The target was a CENP-V/GFA domain-containing protein from Colletotrichum.

Target sequence: MTDESNLGPKPKTLTGGCLCAKLRYTVTLPGSHDFVKNAMTCQCTQCRRQSGALFTAFHRVPDFRWTSDTTASLAEYGASAAAKRGFCRDCGSWLYYRGQDGYSICLGTVDPEILFGENGGEAYGRALANGFGFHEWCENEIEGVTSDIPMLNRGQRHQGMFPVEDVKAKL

Starting minibinder sequence: MTLREWIKLEIGFENVDEAIDLIEEMVNNGSSYEEVKKTVYEKFKPLIPYGFHDDLKDVIYIGYTLLKEEKDQ

Co-folded model of the target and the binder:
Amino acid sequence: MTDESNLGPKPKTLTGGCLCAKLRYTVTLPGSHDFVKNAMTCQCTQCRRQSGALFTAFHRVPDFRWTSDTTASLAEYGASAAAKRGFCRDCGSWLYYRGQDGYSICLGTVDPEILFGENGGEAYGRALANGFGFHEWCENEIEGVTSDIPMLNRGQRHQGMFPVEDVKAKL
Amino acid sequence: MTLREWIKLEIGFENVDEAIDLIEEMVNNGSSYEEVKKTVYEKFKPLIPYGFHDDLKDVIYIGYTLLKEEKDQ
């Protein structure tokens, strides 16, 4: 079993934004943040259509703050009464999914210096996108393609979005 | 909250109530999961946007499992 010692450096702050930079955000992570259980992916059709990618990697965060001067270009697509996908209407970048439990950041919108450690800094991408949490809609995996990605084959593999036991807990 | 209320809050496509109704009817009549899945999916798939077909599958799985559990109690 992989524990947090395998994740490399862990960030205390994340920054990111949309392609055109009109939307910028900052996330502050407490020292107690669980980088494993908050790393997740999804292969559902909605995530594929929203992103244009074959899967989307997210990190669930306890604190999310806009740092751009305005959020005028922010739009949300409501997939249900509770579920919203936030994107920039000017450049199309999908920034987050939010539900009743808070924000899940689309990891592709995190700044490169956070993910890759540009200019000699520490790279935090492994800690953020470690694959040890859960993977939604594995029923939709593409044989020989997403089925072969090691990151998507560890952690909890969910057939759909909602494990039945989690639903029961909320009733 | 009830299972129906939860489904409508979290998953919510236009015909979800009718789908839950059919799932419940079939569970009460002793239909298997595979029978419920096939019947409900084939009936509702053409009535909802393509992006919600996965959501329909979630409704079927969650609905069948929890309604069957309730009936068996």
């Amino acid at each position: 079993m992989t524990d947090e010692s395998n994740l490399g450096p862990k960030p205390k702050t994340l920054t990111g934004g949309c392609l055109c930079a009109k939307l910028r955000y900052t996330v502050t992570l407490p020292g107690s943040h669980d980088f494993v259980k908050n790393a997740m992916t999804c292969q559902c059709t909605q995530c594929r259509r929203q992103s244009g990618a074959l899967f989307t990697a997210f990190h669930r965060v306890p604190d999310f703050r806009w740092t751009s001067d305005t959020t005028a270009s922010l739009a949300e697509y409501g997939a249900s009464a509770a579920a919203k996908r936030g994107f920039c209407r000017d450049c199309g970048s999908w920034l987050y999914y939010r539900g009743q439990d808070g924000y899940s950041i689309c990891l592709g919108t995190v700044d490169p210096e956070i993910l890759f450690g540009e200019n000699g800094g520490e790279a935090y991408g492994r800690a953020l996108a470690n694959g040890f949490g859960f993977h939604e809609w594995c029923e939709n995996e593409i044989e020989g393609v997403t089925s072969d990605i090691p990151m998507l084959n560890r952690g909890q593999r969910h057939q759909g979005m909602f494990p039945v036991e989690d639903v029961k807990a909320k009733l | 909250m009830t299972l129906r209320e939860w489904i409508k809050l979290e998953i919510g496509f236009e015909n979800v109530d009718e789908a839950i109704d059919l799932i419940e009817e079939m569970v009460n009549n002793g239909s298997s999961y595979e029978e419920v899945k096939k019947t409900v999916y084939e009936k509702f798939k053409p009535l909802i946007p393509y992006g919600f077909h996965d959501d329909l599958k979630d409704v079927i799985y969650i609905g069948y499992t929890l309604l069957k559990e309730e009936k068996d109690q």

All structures and outcomes here were computed, and none was checked by experiment.

The first design carried p.Ser32Thr and came out about level with the starting binder in the prediction. Neither serine nor threonine made steady contact with the target from this binder loop. Elsewhere, hydrogen bonds from binder Gly51 and Asp58 dropped out at no evident cost. The starting binder remained the template, the best design so far and the basis for the next.

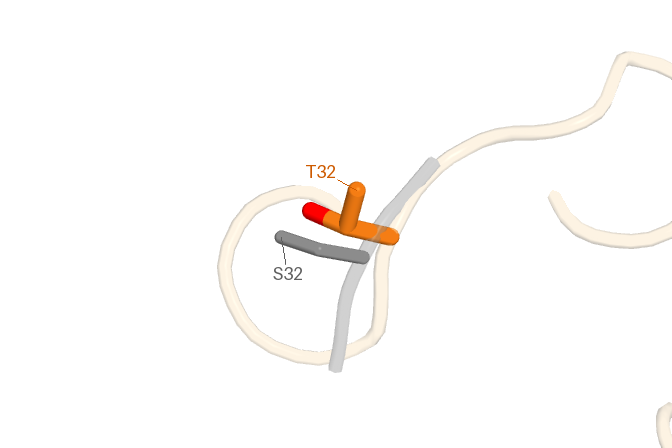
The p.Ser32Thr site, with the old side chain gray and the new one orange; target residues, blue in close-ups, are too distant to appear. Here and below, any dashes link polar atoms that lie close in one sampled model; the text follows the consensus of the predictions, so the two can differ.

In helix 1, p.Glu10Phe left the prediction essentially unchanged and was not kept. Glutamate had hydrogen-bonded to target Gln100, whereas phenylalanine lay against target Ala82, Gln100 and Phe162, retaining the backbone bond to target Ser80. Binder Leu9 and Ile11 lost some packing, so gains and losses may have cancelled.

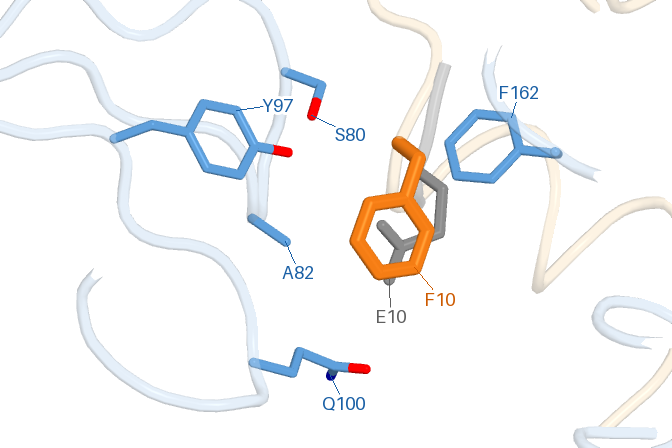
The mutation p.Glu10Phe beside target Ser80, Ala82, Gln100 and Phe162.

Pairing p.Met1Gly with p.Glu10Leu put the design behind in the prediction, and the template stood. The binder's N-terminal methionine had only grazed target Lys170 and Leu171, while Glu10 had bonded to target Ser80 and Gln100. The mutant could not be placed reliably, leaving the cause unclear. Since phenylalanine had been tolerated at position 10, losing glutamate seemed an insufficient explanation.

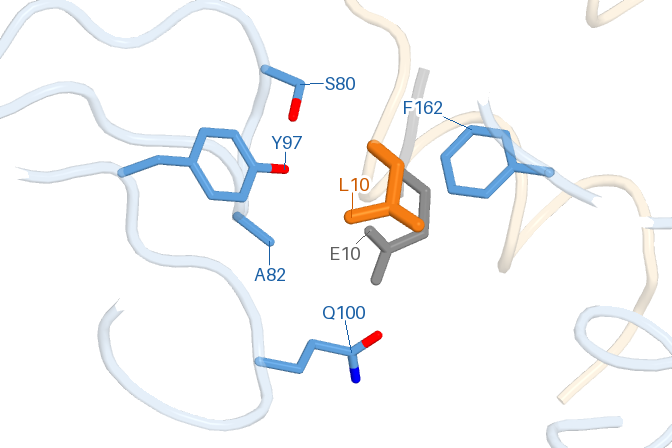
The mutation p.Glu10Leu beside target Ser80, Ala82, Gln100 and Phe162.

A design combining p.Gly51Ser and p.Phe52Tyr in helix 4 came out ahead in the prediction. Glycine's backbone bond to target Gln46 gave way to a serine hydrogen bond with target Arg49. Phenylalanine had merely brushed the target, but tyrosine rested against its Gln46 and hydrogen-bonded to its Tyr77 and the backbone of its Ala79. The added hydroxyls plausibly suited this polar patch, though neither could be credited alone. Both mutations entered the template.

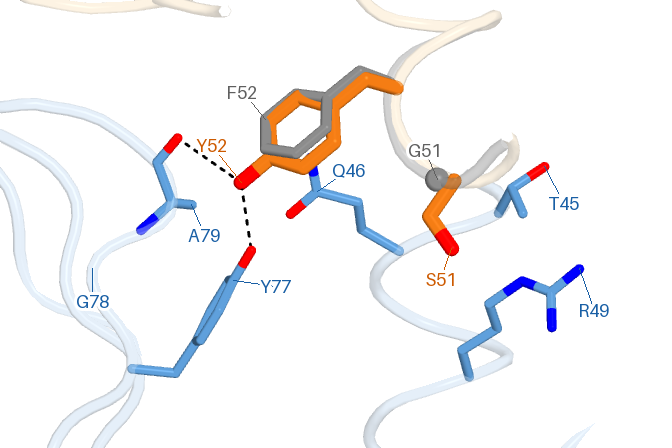
The mutations p.Gly51Ser and p.Phe52Tyr among target Gln46, Arg49, Tyr77 and Ala79.

Together, p.Glu10Phe and p.Glu69Met roughly tied with the new template, and neither was retained. Binder Phe10 again traded hydrogen bonding for packing against target Ala82, Gln100 and Phe162. In helix 4, uncharged methionine gave up glutamate's salt bridge to target Lys168 and scarcely reached that residue.

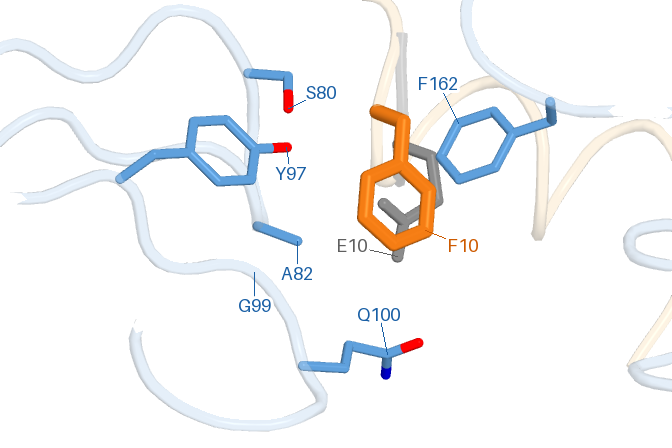
The p.Glu10Phe site with target Ala82, Tyr97, Gln100 and Phe162.

With p.Leu66Ile, the design came out neither ahead nor behind, so leucine stayed. Both isomers nestled against Val164, Val167 and Lys168 on a target helix, suggesting that this largely hydrophobic contact was insensitive to where the side chain branched.

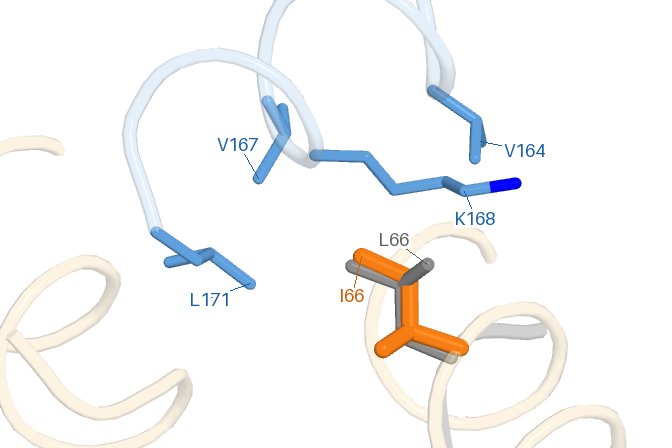
The mutation p.Leu66Ile facing target Val164, Val167, Lys168 and Leu171.

On its own, p.Glu69Met made no appreciable difference to the prediction and was set aside. The salt bridge to target Lys168 again shrank to a glancing contact. Surface ion pairs often contribute little because water competes for both charges, which may have applied here.

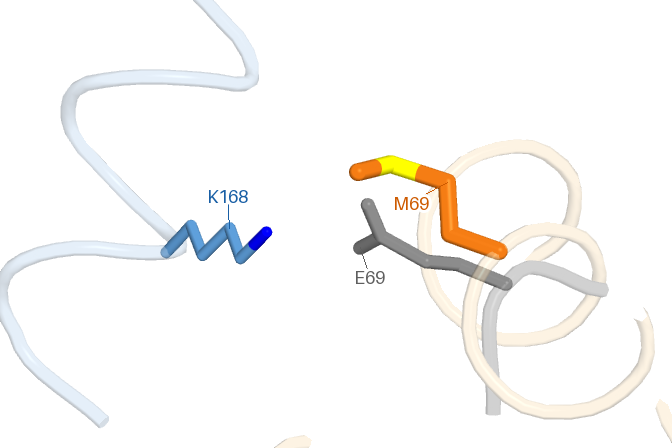
The mutation p.Glu69Met near target Lys168.

The design with p.Tyr52Phe and p.Asp54Gly came out far behind in the prediction and was discarded. No dependable binding pose emerged. The mutations removed both the hydroxyl of binder Tyr52 and the side chain of binder Asp54, which had hydrogen-bonded to target Thr45 and Asn140 and leaned against target Trp137. Glycine also tends to destabilize helices. Because the starting binder had docked with Phe52, suspicion fell on position 54, although this pair did not isolate it.

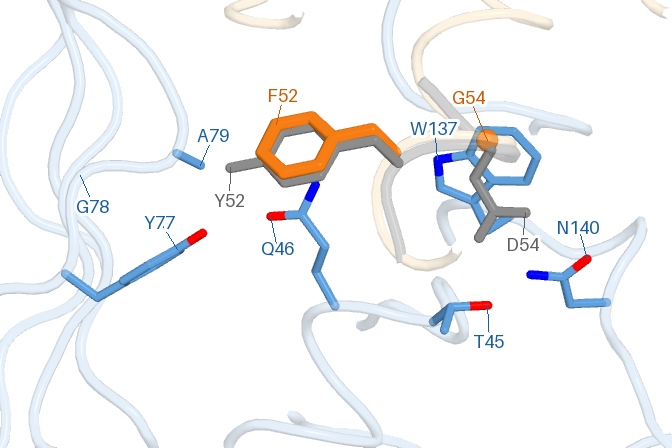
The mutations p.Tyr52Phe and p.Asp54Gly with target Thr45, Gln46, Tyr77, Trp137 and Asn140.

Introducing p.Ile62Tyr and p.Leu66Tyr in helix 4 gave a predicted near tie, leaving the template as it was. Binder Tyr62 kept isoleucine's contacts with target Phe162 and Val167, reached target Met161 and Val164, and hydrogen-bonded to the Phe162 backbone. Binder Tyr66, however, left target Val164, Val167 and Lys168 for Leu171. The larger rings apparently rearranged the packing without improving it overall.

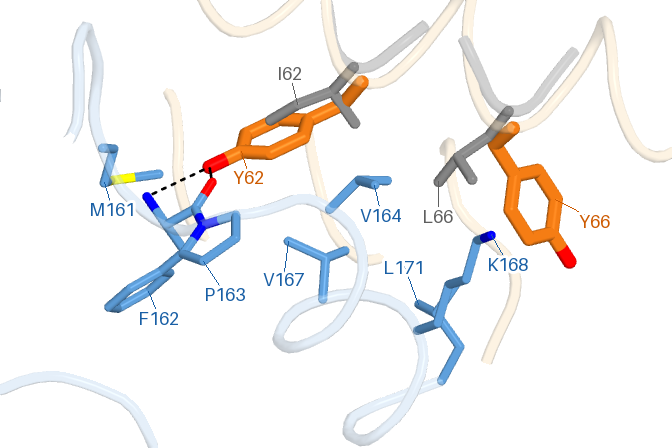
The mutations p.Ile62Tyr and p.Leu66Tyr along target Met161, Phe162, Val164, Val167 and Leu171.

The combination of p.Lys8Met and p.Tyr52His also came out about even and was not adopted. In helix 1, lysine had only skimmed target Ala81, and methionine found no lasting partner. Histidine lost tyrosine's contacts with target Gln46, Tyr77 and Ala79, and binder Leu9 lost part of its hold on the adjoining target loop. New links from binder Tyr33 to target Gln159 and binder Lys37 to target Glu139 may have compensated.

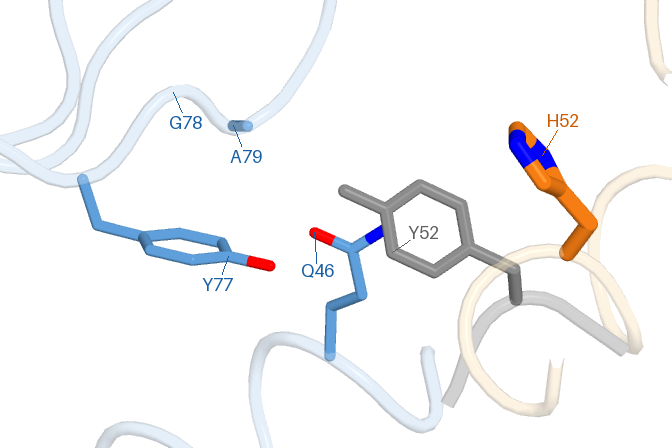
The mutation p.Tyr52His near target Gln46, Tyr77, Gly78 and Ala79.

With p.Asp54His and p.Leu66Thr, both in helix 4, the design came out far behind in the prediction and was dropped. Its placement on the target was too uncertain to read new contacts. Bulkier histidine may have disrupted aspartate's hydrogen bonds to target Thr45 and Asn140, while small, polar threonine offered less hydrophobic surface to target Val164 and Val167. A second large setback involving binder Asp54 pointed to that residue as an anchor, though again it had not been changed alone.

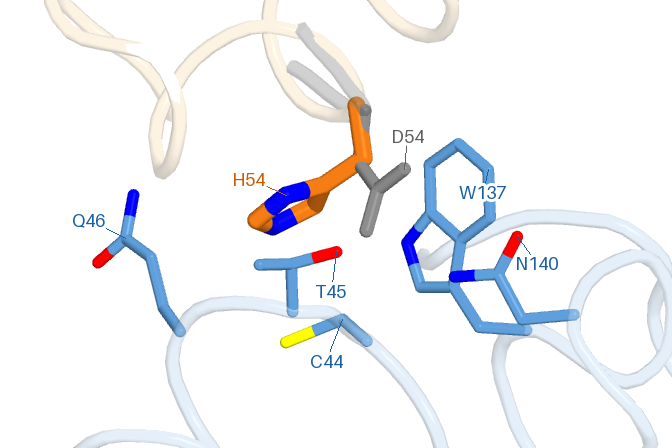
The mutation p.Asp54His among target Cys44, Thr45, Gln46, Trp137 and Asn140.

The prediction hardly moved with p.Asp55Asn, and the template kept aspartate. The hydrogen bond from this helix 4 position to target Gln46 faded to a marginal contact. The backbone of binder Ser51 bonded to that glutamine instead, perhaps covering the loss.

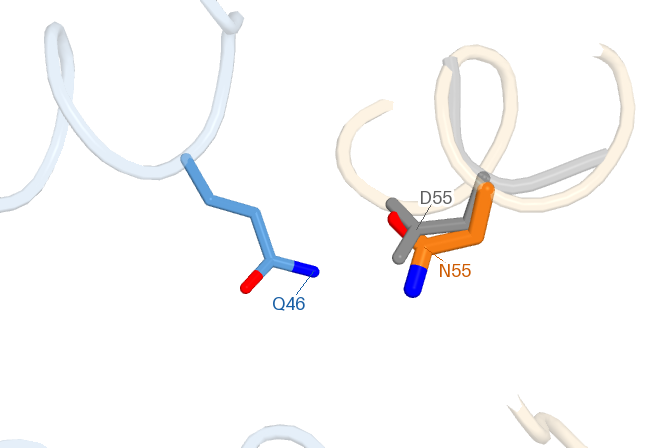
The mutation p.Asp55Asn beside target Gln46.

A design bearing p.Tyr52Leu ran about level with the template and did not replace it. Leucine held none of tyrosine's contacts, and the interface shifted as it had with histidine: binder Leu9 loosened while binder Tyr33 and Lys37 engaged the target. Tyrosine thus appeared replaceable, at least with binder Ser51 present.

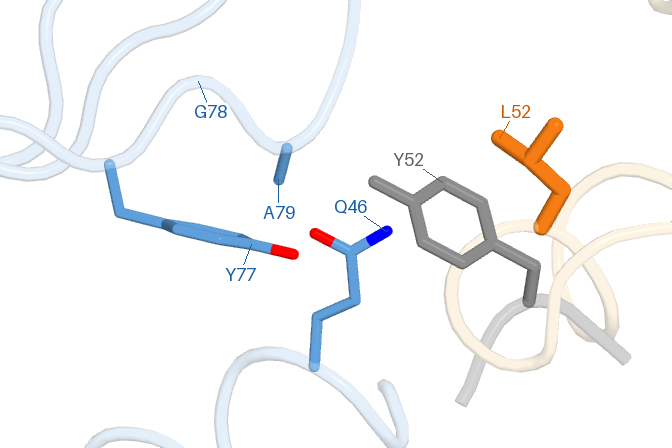
The mutation p.Tyr52Leu near target Gln46, Tyr77, Gly78 and Ala79.

In helix 1, p.Trp6Phe came out ahead in the prediction and joined the template. Phenylalanine preserved tryptophan's packing against target Phe162, Val167 and Leu171 and also reached target Lys170. Binder Glu10 and Asp58 gained contact with target Phe162 as binder Ile11 lost it. The smaller ring may have let both binder helices settle more snugly around this hydrophobic patch.

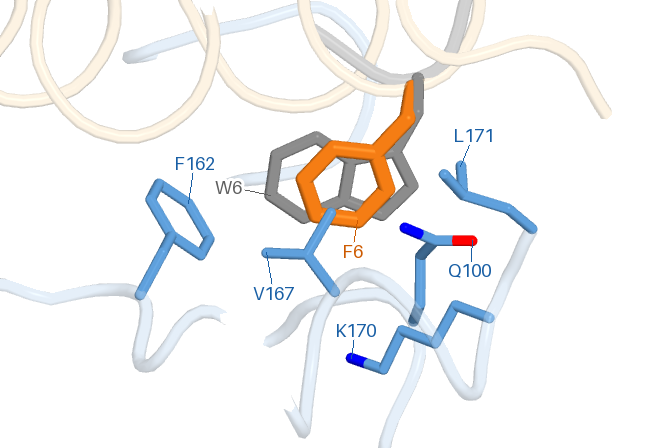
The mutation p.Trp6Phe facing target Phe162, Val167, Lys170 and Leu171.

The design carrying p.Tyr61Arg in helix 4 came out ahead in the prediction and became the template. Tyrosine had rested on target Val164, whereas arginine formed a salt bridge with target Glu139 and lay along target Gln159. Pairing a long, positive side chain with that acidic loop residue apparently outweighed the lost packing, including that of binder Ile62 against target Phe162.

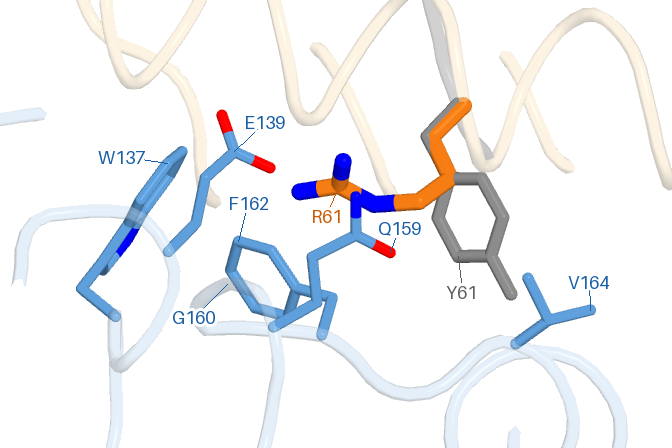
The mutation p.Tyr61Arg among target Trp137, Glu139, Gln159 and Val164.

This last design, combining p.Trp6Phe, p.Gly51Ser, p.Phe52Tyr and p.Tyr61Arg, was the best overall. It came out far ahead of the starting binder in the prediction, with a confidently modelled interface.

Final minibinder sequence: MTLREFIKLEIGFENVDEAIDLIEEMVNNGSSYEEVKKTVYEKFKPLIPYSYHDDLKDVIRIGYTLLKEEKDQ

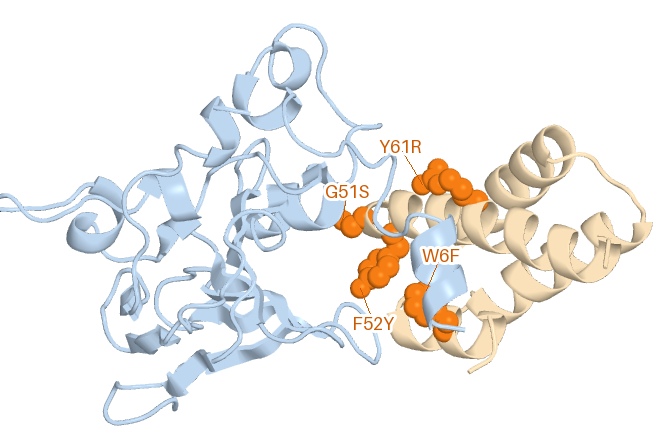
The final complex, with the target pale blue, the binder pale orange and the side chains that differ from the start as orange spheres.

Against this target, the predictions favored an interface carried by binder helices 1 and 4. On the hydrophobic side, they preferred phenylalanine to tryptophan at binder position 6, which joined binder Leu3, Ile62 and Leu66 in covering target Phe162, Val164, Val167 and Leu171. Isoleucine served about as well at 66. Nearby, the backbone of binder Leu9 and Glu10 held the target loop from Ser80 to Ala82.

On the polar side, they favored keeping binder Asp54 against target Thr45 and Asn140, placing arginine at binder position 61 opposite target Glu139, and presenting the hydroxyl-bearing binder pair Ser51 and Tyr52 to target Arg49 and Tyr77, although histidine and leucine were tolerated at 52. The charges at binder positions 55 and 69 each appeared dispensable. The changes to avoid were those that left no reliable predicted pose: p.Met1Gly with p.Glu10Leu and, above all, the two pairs that replaced binder Asp54.